Tuning a minibinder against TfoX

The target is a putative competence protein, TfoX, from Actinomycetes, and the sequence used here may be a single domain of it. The binding site spans several strands and their neighbouring loops, mixing aromatic and other nonpolar side chains with charged ones.

Target sequence: MSTNKDTVARILEQLEPLDVRARAMFGEYGLYCDEKVVGLICGDVLYVKPTEISAEFGSDADLAPPYPGAKEYYRVPEERFHDVDRLHAFIQRTADALPLPKKKPPKKAKPKVQK

Starting binder, a helical protein of 94 residues: HYSEEAKRRLISLVESMIKILEKYEDREEIARQLRKLAKEHPKLFRIVAEFMKELDPELKGEMTIEKAIKVIAEIPGPEALKVFKSKLTAKLNQ

Predicted complex (target, then binder):
């Protein structure tokens, strides 16, 4: 199973002007909005991470693992891309519902005082 | 084909890498933990590194243990390695 770059580009295009990007993950892709991982693109299909707002946009019938052994995400059928406002709300509200990314500690400056 | 024990040990090593990414946030600390893991299981780590290159068309050049450590330490969470674990499992069972 893998995801074509053309599929990723089409998904990102449909999500403009949201602050989105994709990151390669061993032949699949992570989808980020506002630097939070909101979903995966696996086997050329968008899957959106479950949050407390997901039921406003999808149903239990949409729940599926994006890859074998994964937790369930909301599969977003291609037909829903026609409802651009709803798609954007789903993605943005999912990002808003997720915690901010953890910051890595900055490298310590060289110590000025040795003890 | 790898024996069932060898497959189990390869998957267990990837699970250890995932736990390191889940436990630590600092890139340099993650790299230190991965180096420790590689020293404990150098042959298995090298095999995993080779599969990383095989399964990710974006990885280029020779995949040394040190390069694999740098690649993994740059991953911003465990999800990419969970994808990798699933694909490795399928590959080993072909």
């Amino acid at each position: 199973m893998s995801t074509n770059k053309d599929t990723v580009a089409r998904i990102l295009e449909q999500l403009e002007p949201l602050d989105v990007r994709a990151r390669a993950m061993f032949g699949e892709y992570g989808l980020y909005c506002d630097e939070k991982v909101v979903g995966l693109i696996c086997g050329d299909v968008l899957y959106v991470k479950p949050t407390e707002i997901s039921a406003e946009f999808g149903s239990d019938a949409d729940l599926a693992p994006p890859y074998p052994g994964a937790k369930e995400y909301y599969r977003v059928p291609e037909e829903r891309f026609h409802d651009v406002d709803r798609l954007h709300a789903f993605i943005q509200r999912t990002a808003d519902a997720l915690p901010l990314p953890k910051k890595k500690p900055p490298k310590k400056a060289k110590p000025k005082v040795q003890k | 084909h790898y024996s069932e024990e060898a497959k189990r040990r390869l998957i267990s090593l990837v699970e250890s890498m995932i736990k390191i990414l889940e436990k630590y946030e600092d890139r340099e600390e993650i790299a230190r933990q991965l180096r420790k893991l590689a020293k404990e299981h150098p042959k298995l780590f090298r095999i995993v590194a080779e599969f990383m290159k095989e399964l990710d068309p974006e990885l280029k050049g020779e995949m040394t243990i040190e390069k694999a450590i740098k690649v993994i330490a740059e991953i911003p969470g465990p999800e990419a390695l969970k994808v990798f674990k699933s694909k490795l499992t399928a590959k080993l069972n072909q």

All structures and binding effects described here are predicted by computer, and none has been measured in a laboratory. Each candidate is made from, and compared with, the best design so far, called the reference. Target residues are labelled as such, and all others belong to the binder.

The first candidate carries S86->T in helix 5, and the modelled interface deteriorates. Like serine, threonine rests against target Y67 and hydrogen bonds to the backbone of target P68. It adds packing on that proline, while E25 loses contact with target K102. The local contacts offer no clear explanation.

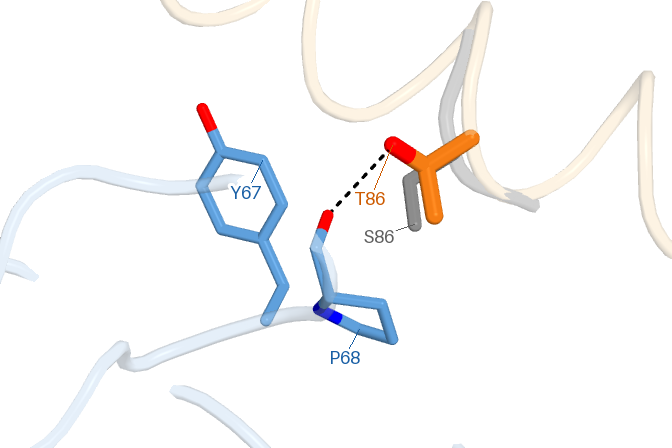
S86->T beside target Y67 and P68, with the old side chain in gray, the new one in orange and target residues in blue. Each close-up shows one of several predicted models, with close polar atoms joined by dashes; the text follows the consensus of the predictions, so the two can differ.

With I75->M, in the loop before helix 5, the modelled interface improves. Isoleucine only grazes target R23, whereas the longer, flexible methionine reaches the ring of target F26. Nearby, E79 trades target L40 for target V37 and loses its hydrogen bond to target Y67, and L81 leaves target F26. The new nonpolar contact plausibly outweighs these losses. This candidate becomes the reference.

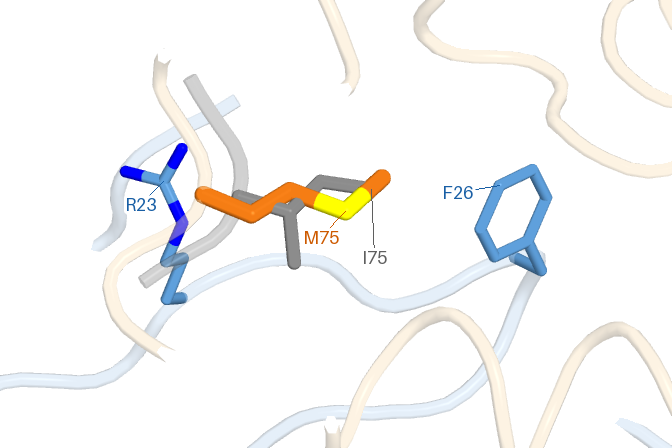
I75->M with target R23 and F26.

V83->S, in helix 5, makes the modelled interface deteriorate sharply. Valine sits against target E28 and Y67, but with serine the binder cannot be placed reliably. A small polar side chain probably fails to supply the packing needed here.

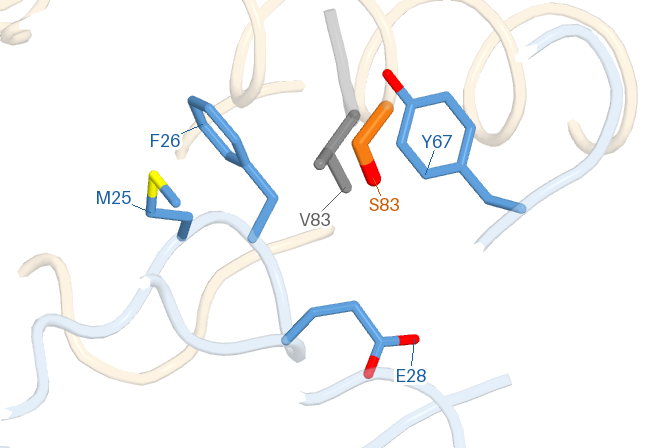
V83->S among target M25, F26, E28 and Y67.

Pairing A80->K with K87->R, both in helix 5, causes a large deterioration of the modelled interface. K80 retains alanine's contacts with target M25 and F26 and adds a hydrogen bond to the backbone of target A24. R87 preserves lysine's hydrogen bonds to the backbone of target M1 and F26, and its salt bridge with target E28. However, M75 loses target F26, V83 loses target E28, and the salt bridge from E58 to target K5 breaks. The larger side chains may displace their neighbours, though the blame cannot be divided.

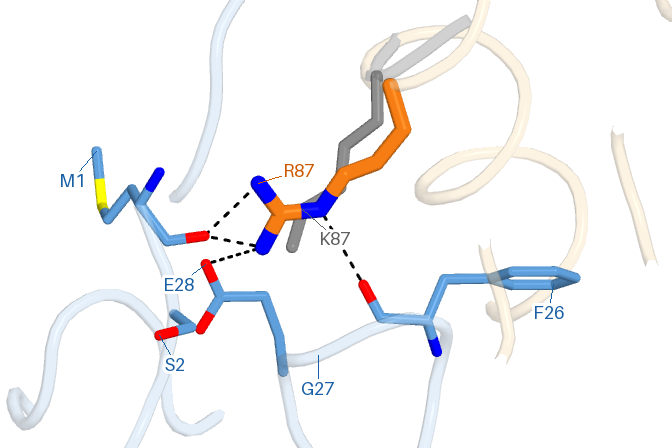
K87->R with target M1, F26, G27 and E28.

Under A80->I alone, the modelled interface deteriorates severely. Isoleucine touches target R23 as well as target M25 and F26, but neighbouring E79 comes away from target M25 and V37. A branched side chain seems to demand room that this spot lacks.

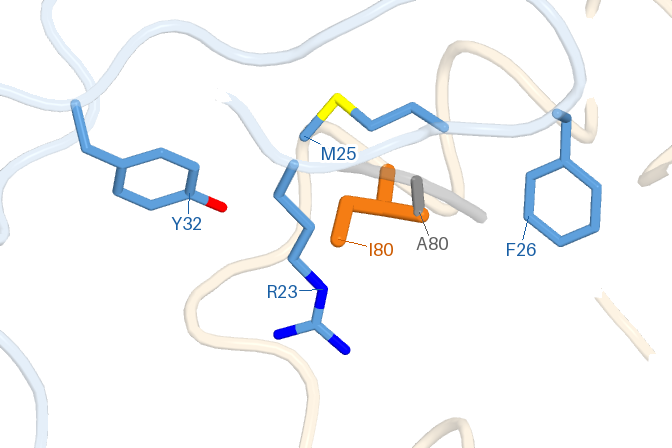
A80->I near target R23, M25, F26 and Y32.

The loop mutation D56->M leads the modelled interface to deteriorate. Both aspartate and methionine lie against target F26, so the greasier residue gains no new partner. Meanwhile E58 loses its salt bridge to target K5, which may account for the decline.

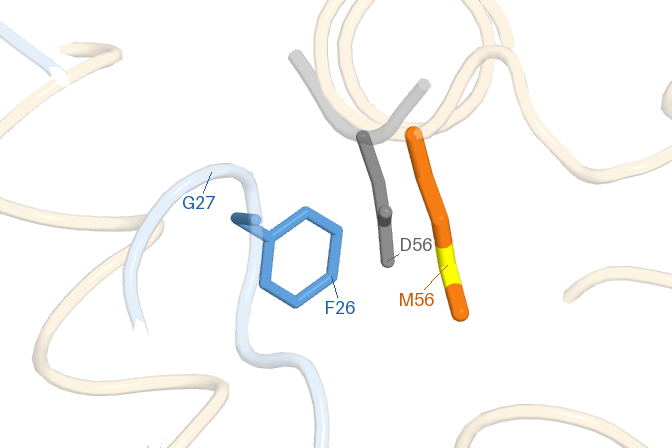
D56->M beside target F26 and G27.

Back in helix 5, V83->Y brings a steep deterioration in the modelled interface. Tyrosine keeps valine's partners and adds target M25 and F26. In exchange, E79 loses target M25, and K87 loses both its hydrogen bond to target M1 and its packing against target E28. Together with the serine result, this suggests that position 83 needs a compact nonpolar group.

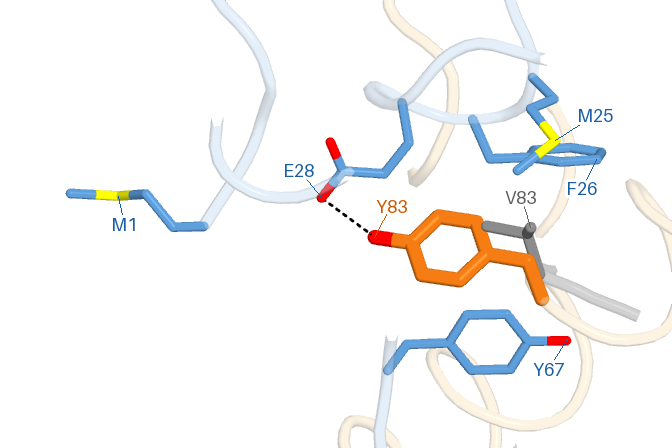
V83->Y among target M1, M25, F26, E28 and Y67.

E79->K reverses a charge in helix 5, and the modelled interface deteriorates greatly. Glutamate lies against target M25 and V37, while the lysine variant has no dependable binding arrangement. Target K49 is close by, so repulsion between positive charges is a reasonable guess.

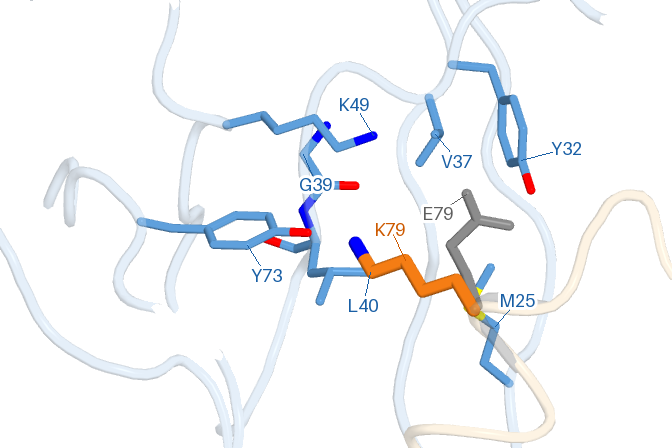
E79->K, laid onto the earlier design's pose, with target M25, V37, L40 and K49.

The next candidate combines the loop mutation E58->Y with A80->M, and its modelled interface deteriorates markedly. In the reference, E58 pairs with target K5 and touches target A24 and K115, while A80 nestles against target M25 and F26. The variant's placement is too uncertain to read new contacts. Lost charge, added bulk or both could be responsible.

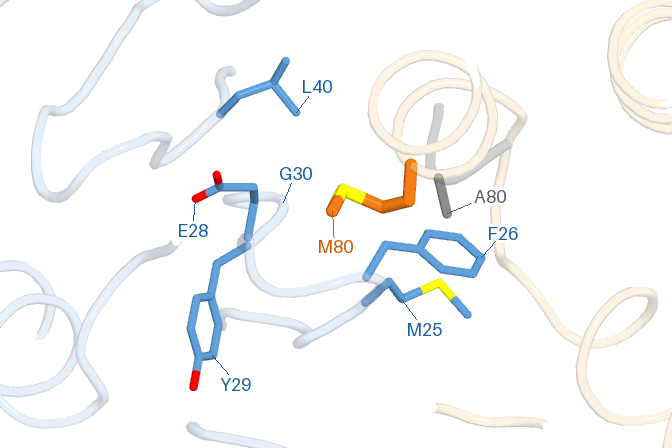
A80->M with target M25, F26, E28 and Y29.

When L21->Y in helix 1 joins L55->W in helix 3, the modelled interface deteriorates. L55 only brushes target F26 and G27, whereas tryptophan packs against the former and makes a backbone hydrogen bond with the latter. But position 21 loses its backbone hydrogen bond to target K103, and the salt bridges from E58 to target K5 and from K87 to target E28 disappear. The added packing apparently does not repay those polar losses.

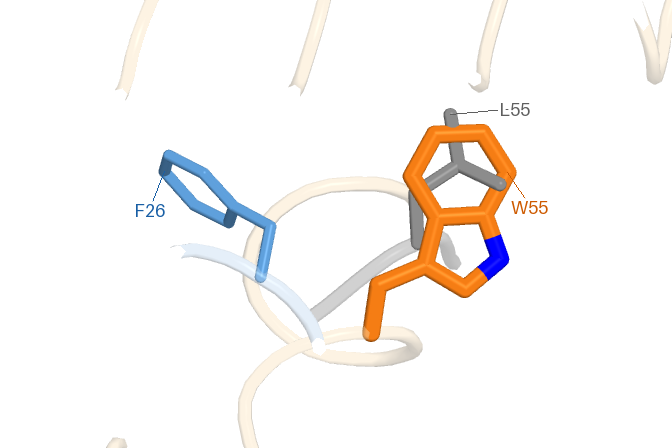
L55->W next to target F26.

E58->K together with A80->S makes the modelled interface deteriorate heavily. K58 touches only target K115, having given up target A24 and the salt bridge to target K5, which now has the same charge. S80 holds on to target M25 but loses target F26. Either mutation could be costly, and this pair does not separate them.

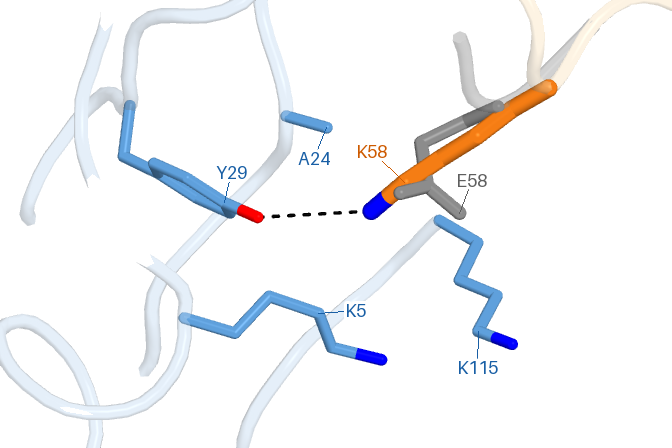
E58->K with target K5, A24, Y29 and K115.

With L21->Y by itself, the modelled interface deteriorates. Here tyrosine keeps the backbone hydrogen bond to target K103 and also leans on that lysine, but E25 loses target K102 and V83 loses target E28. A local gain seems to unsettle other contacts. The result also means that L55->W cannot simply be blamed for the earlier pair.

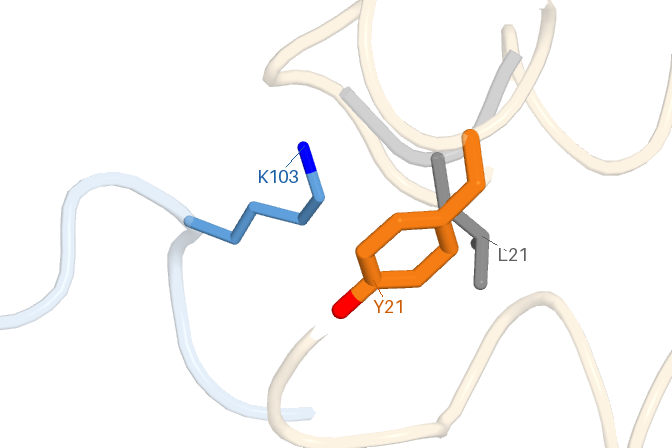
L21->Y beside target K103.

A80->L, in helix 5, produces a major deterioration of the modelled interface. Alanine's fit against target M25 and F26 gives way to a complex with no trustworthy geometry. Leucine is nonpolar like those partners, so, as with isoleucine, size is the likely problem.

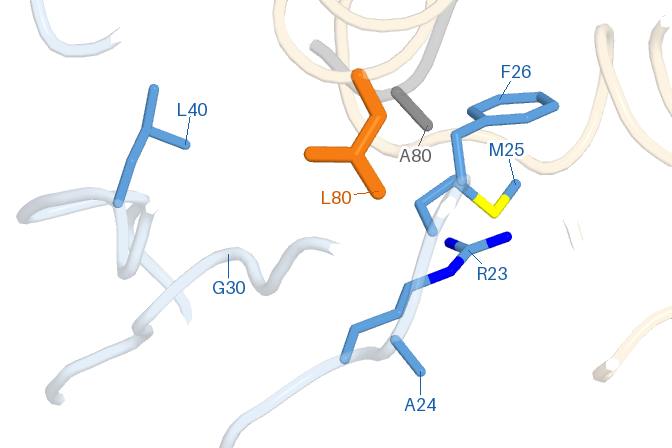
A80->L among target R23, A24, M25 and F26.

Two loop mutations, D26->T and L59->Y, come together, and the modelled interface improves. Neither position contacts the target consistently, before or after. However, P57 now settles against target F26 and G27, perhaps because its loop adopts a different shape. Neither mutation can take sole credit, and both enter the reference alongside M75.

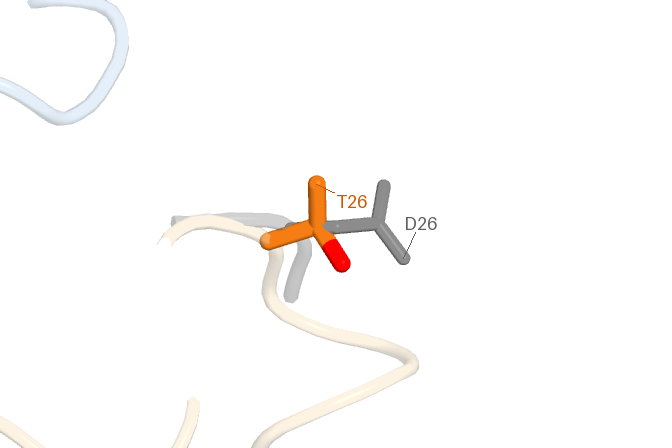
D26->T, with no target residue close enough to be drawn.

Introducing L44->D in helix 3 improves the modelled interface. Neither leucine nor aspartate has a lasting target contact, so the contacts do not explain the gain. An indirect effect on the binder's shape or overall charge is possible. D44 is carried into the reference.

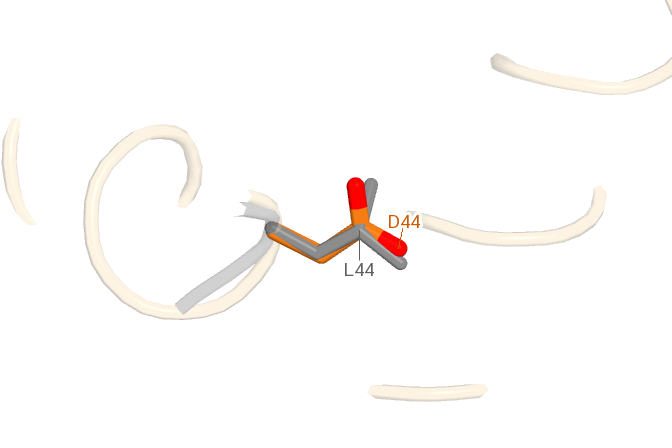
L44->D, with no target residue near enough to appear.

After I30->E in helix 2, the modelled interface is essentially unchanged. Glutamate keeps isoleucine's packing against target K103 and adds a salt bridge to it, while R27 gains a hydrogen bond to the backbone of target K104. Such polar contacts compete with water, which may be why they add little. The reference keeps I30.

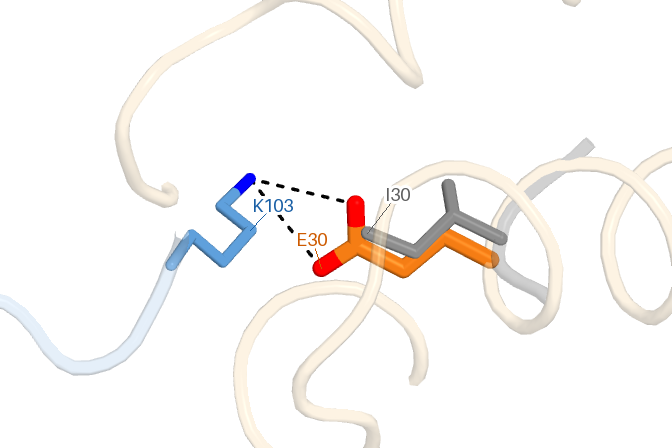
I30->E beside target K103.

Combining M52->D in helix 3 with F84->I in helix 5 makes the modelled interface deteriorate drastically. Both original residues press against target F26, and the variant finds no convincing docking position. Putting a charge beside that ring while removing an aromatic partner probably spoils its nonpolar surroundings, although the individual effects are unknown.

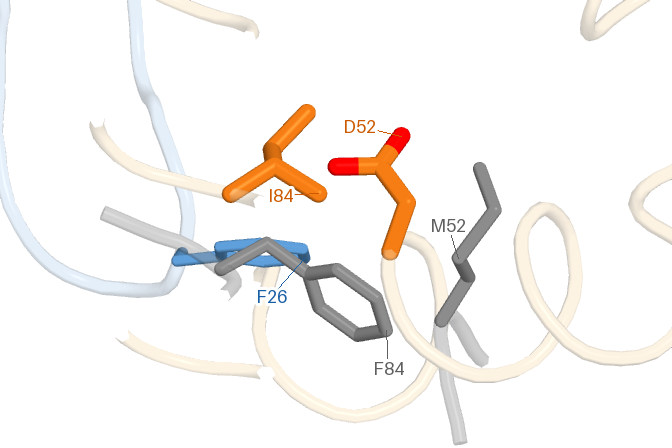
M52->D and F84->I around target F26.

The best design overall carries I75->M, D26->T, L59->Y and L44->D. Its modelled interface is greatly improved over the start and is predicted with confidence.

Final sequence: HYSEEAKRRLISLVESMIKILEKYETREEIARQLRKLAKEHPKDFRIVAEFMKELDPEYKGEMTIEKAIKVIAEMPGPEALKVFKSKLTAKLNQ

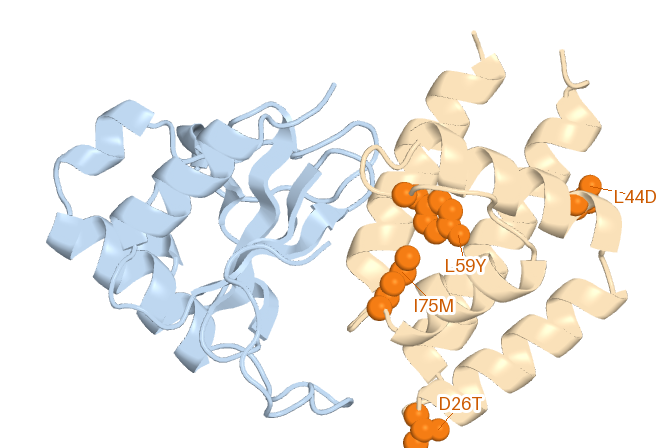
The whole final complex, with the target in pale blue, the binder in pale orange and side chains that differ from the start as orange spheres.

The predictions favor a binder that surrounds target F26 with mostly nonpolar side chains: M52, P57, M75, A80 and F84, with D56 alongside. Methionine suits position 75, apparently because it can reach the ring. Along helix 5, fit seems to matter more than bulk. Position 80 does best as a tiny alanine against target M25 and F26, position 83 as a compact valine against target M25, E28 and Y67, and position 86 as a serine bonded to the backbone of target P68.

Around that core, the predictions favor complementary charges: E58 for target K5, E79 for target K49, with which it forms a salt bridge in the final model, and K87 for target E28. They argue against enlarging position 80, putting serine or tyrosine at 83, reversing the acidic charges, or adding packing at the expense of existing salt bridges. Away from the contact surface they prefer D44 and the pair T26 and Y59, whose benefit appears to be indirect.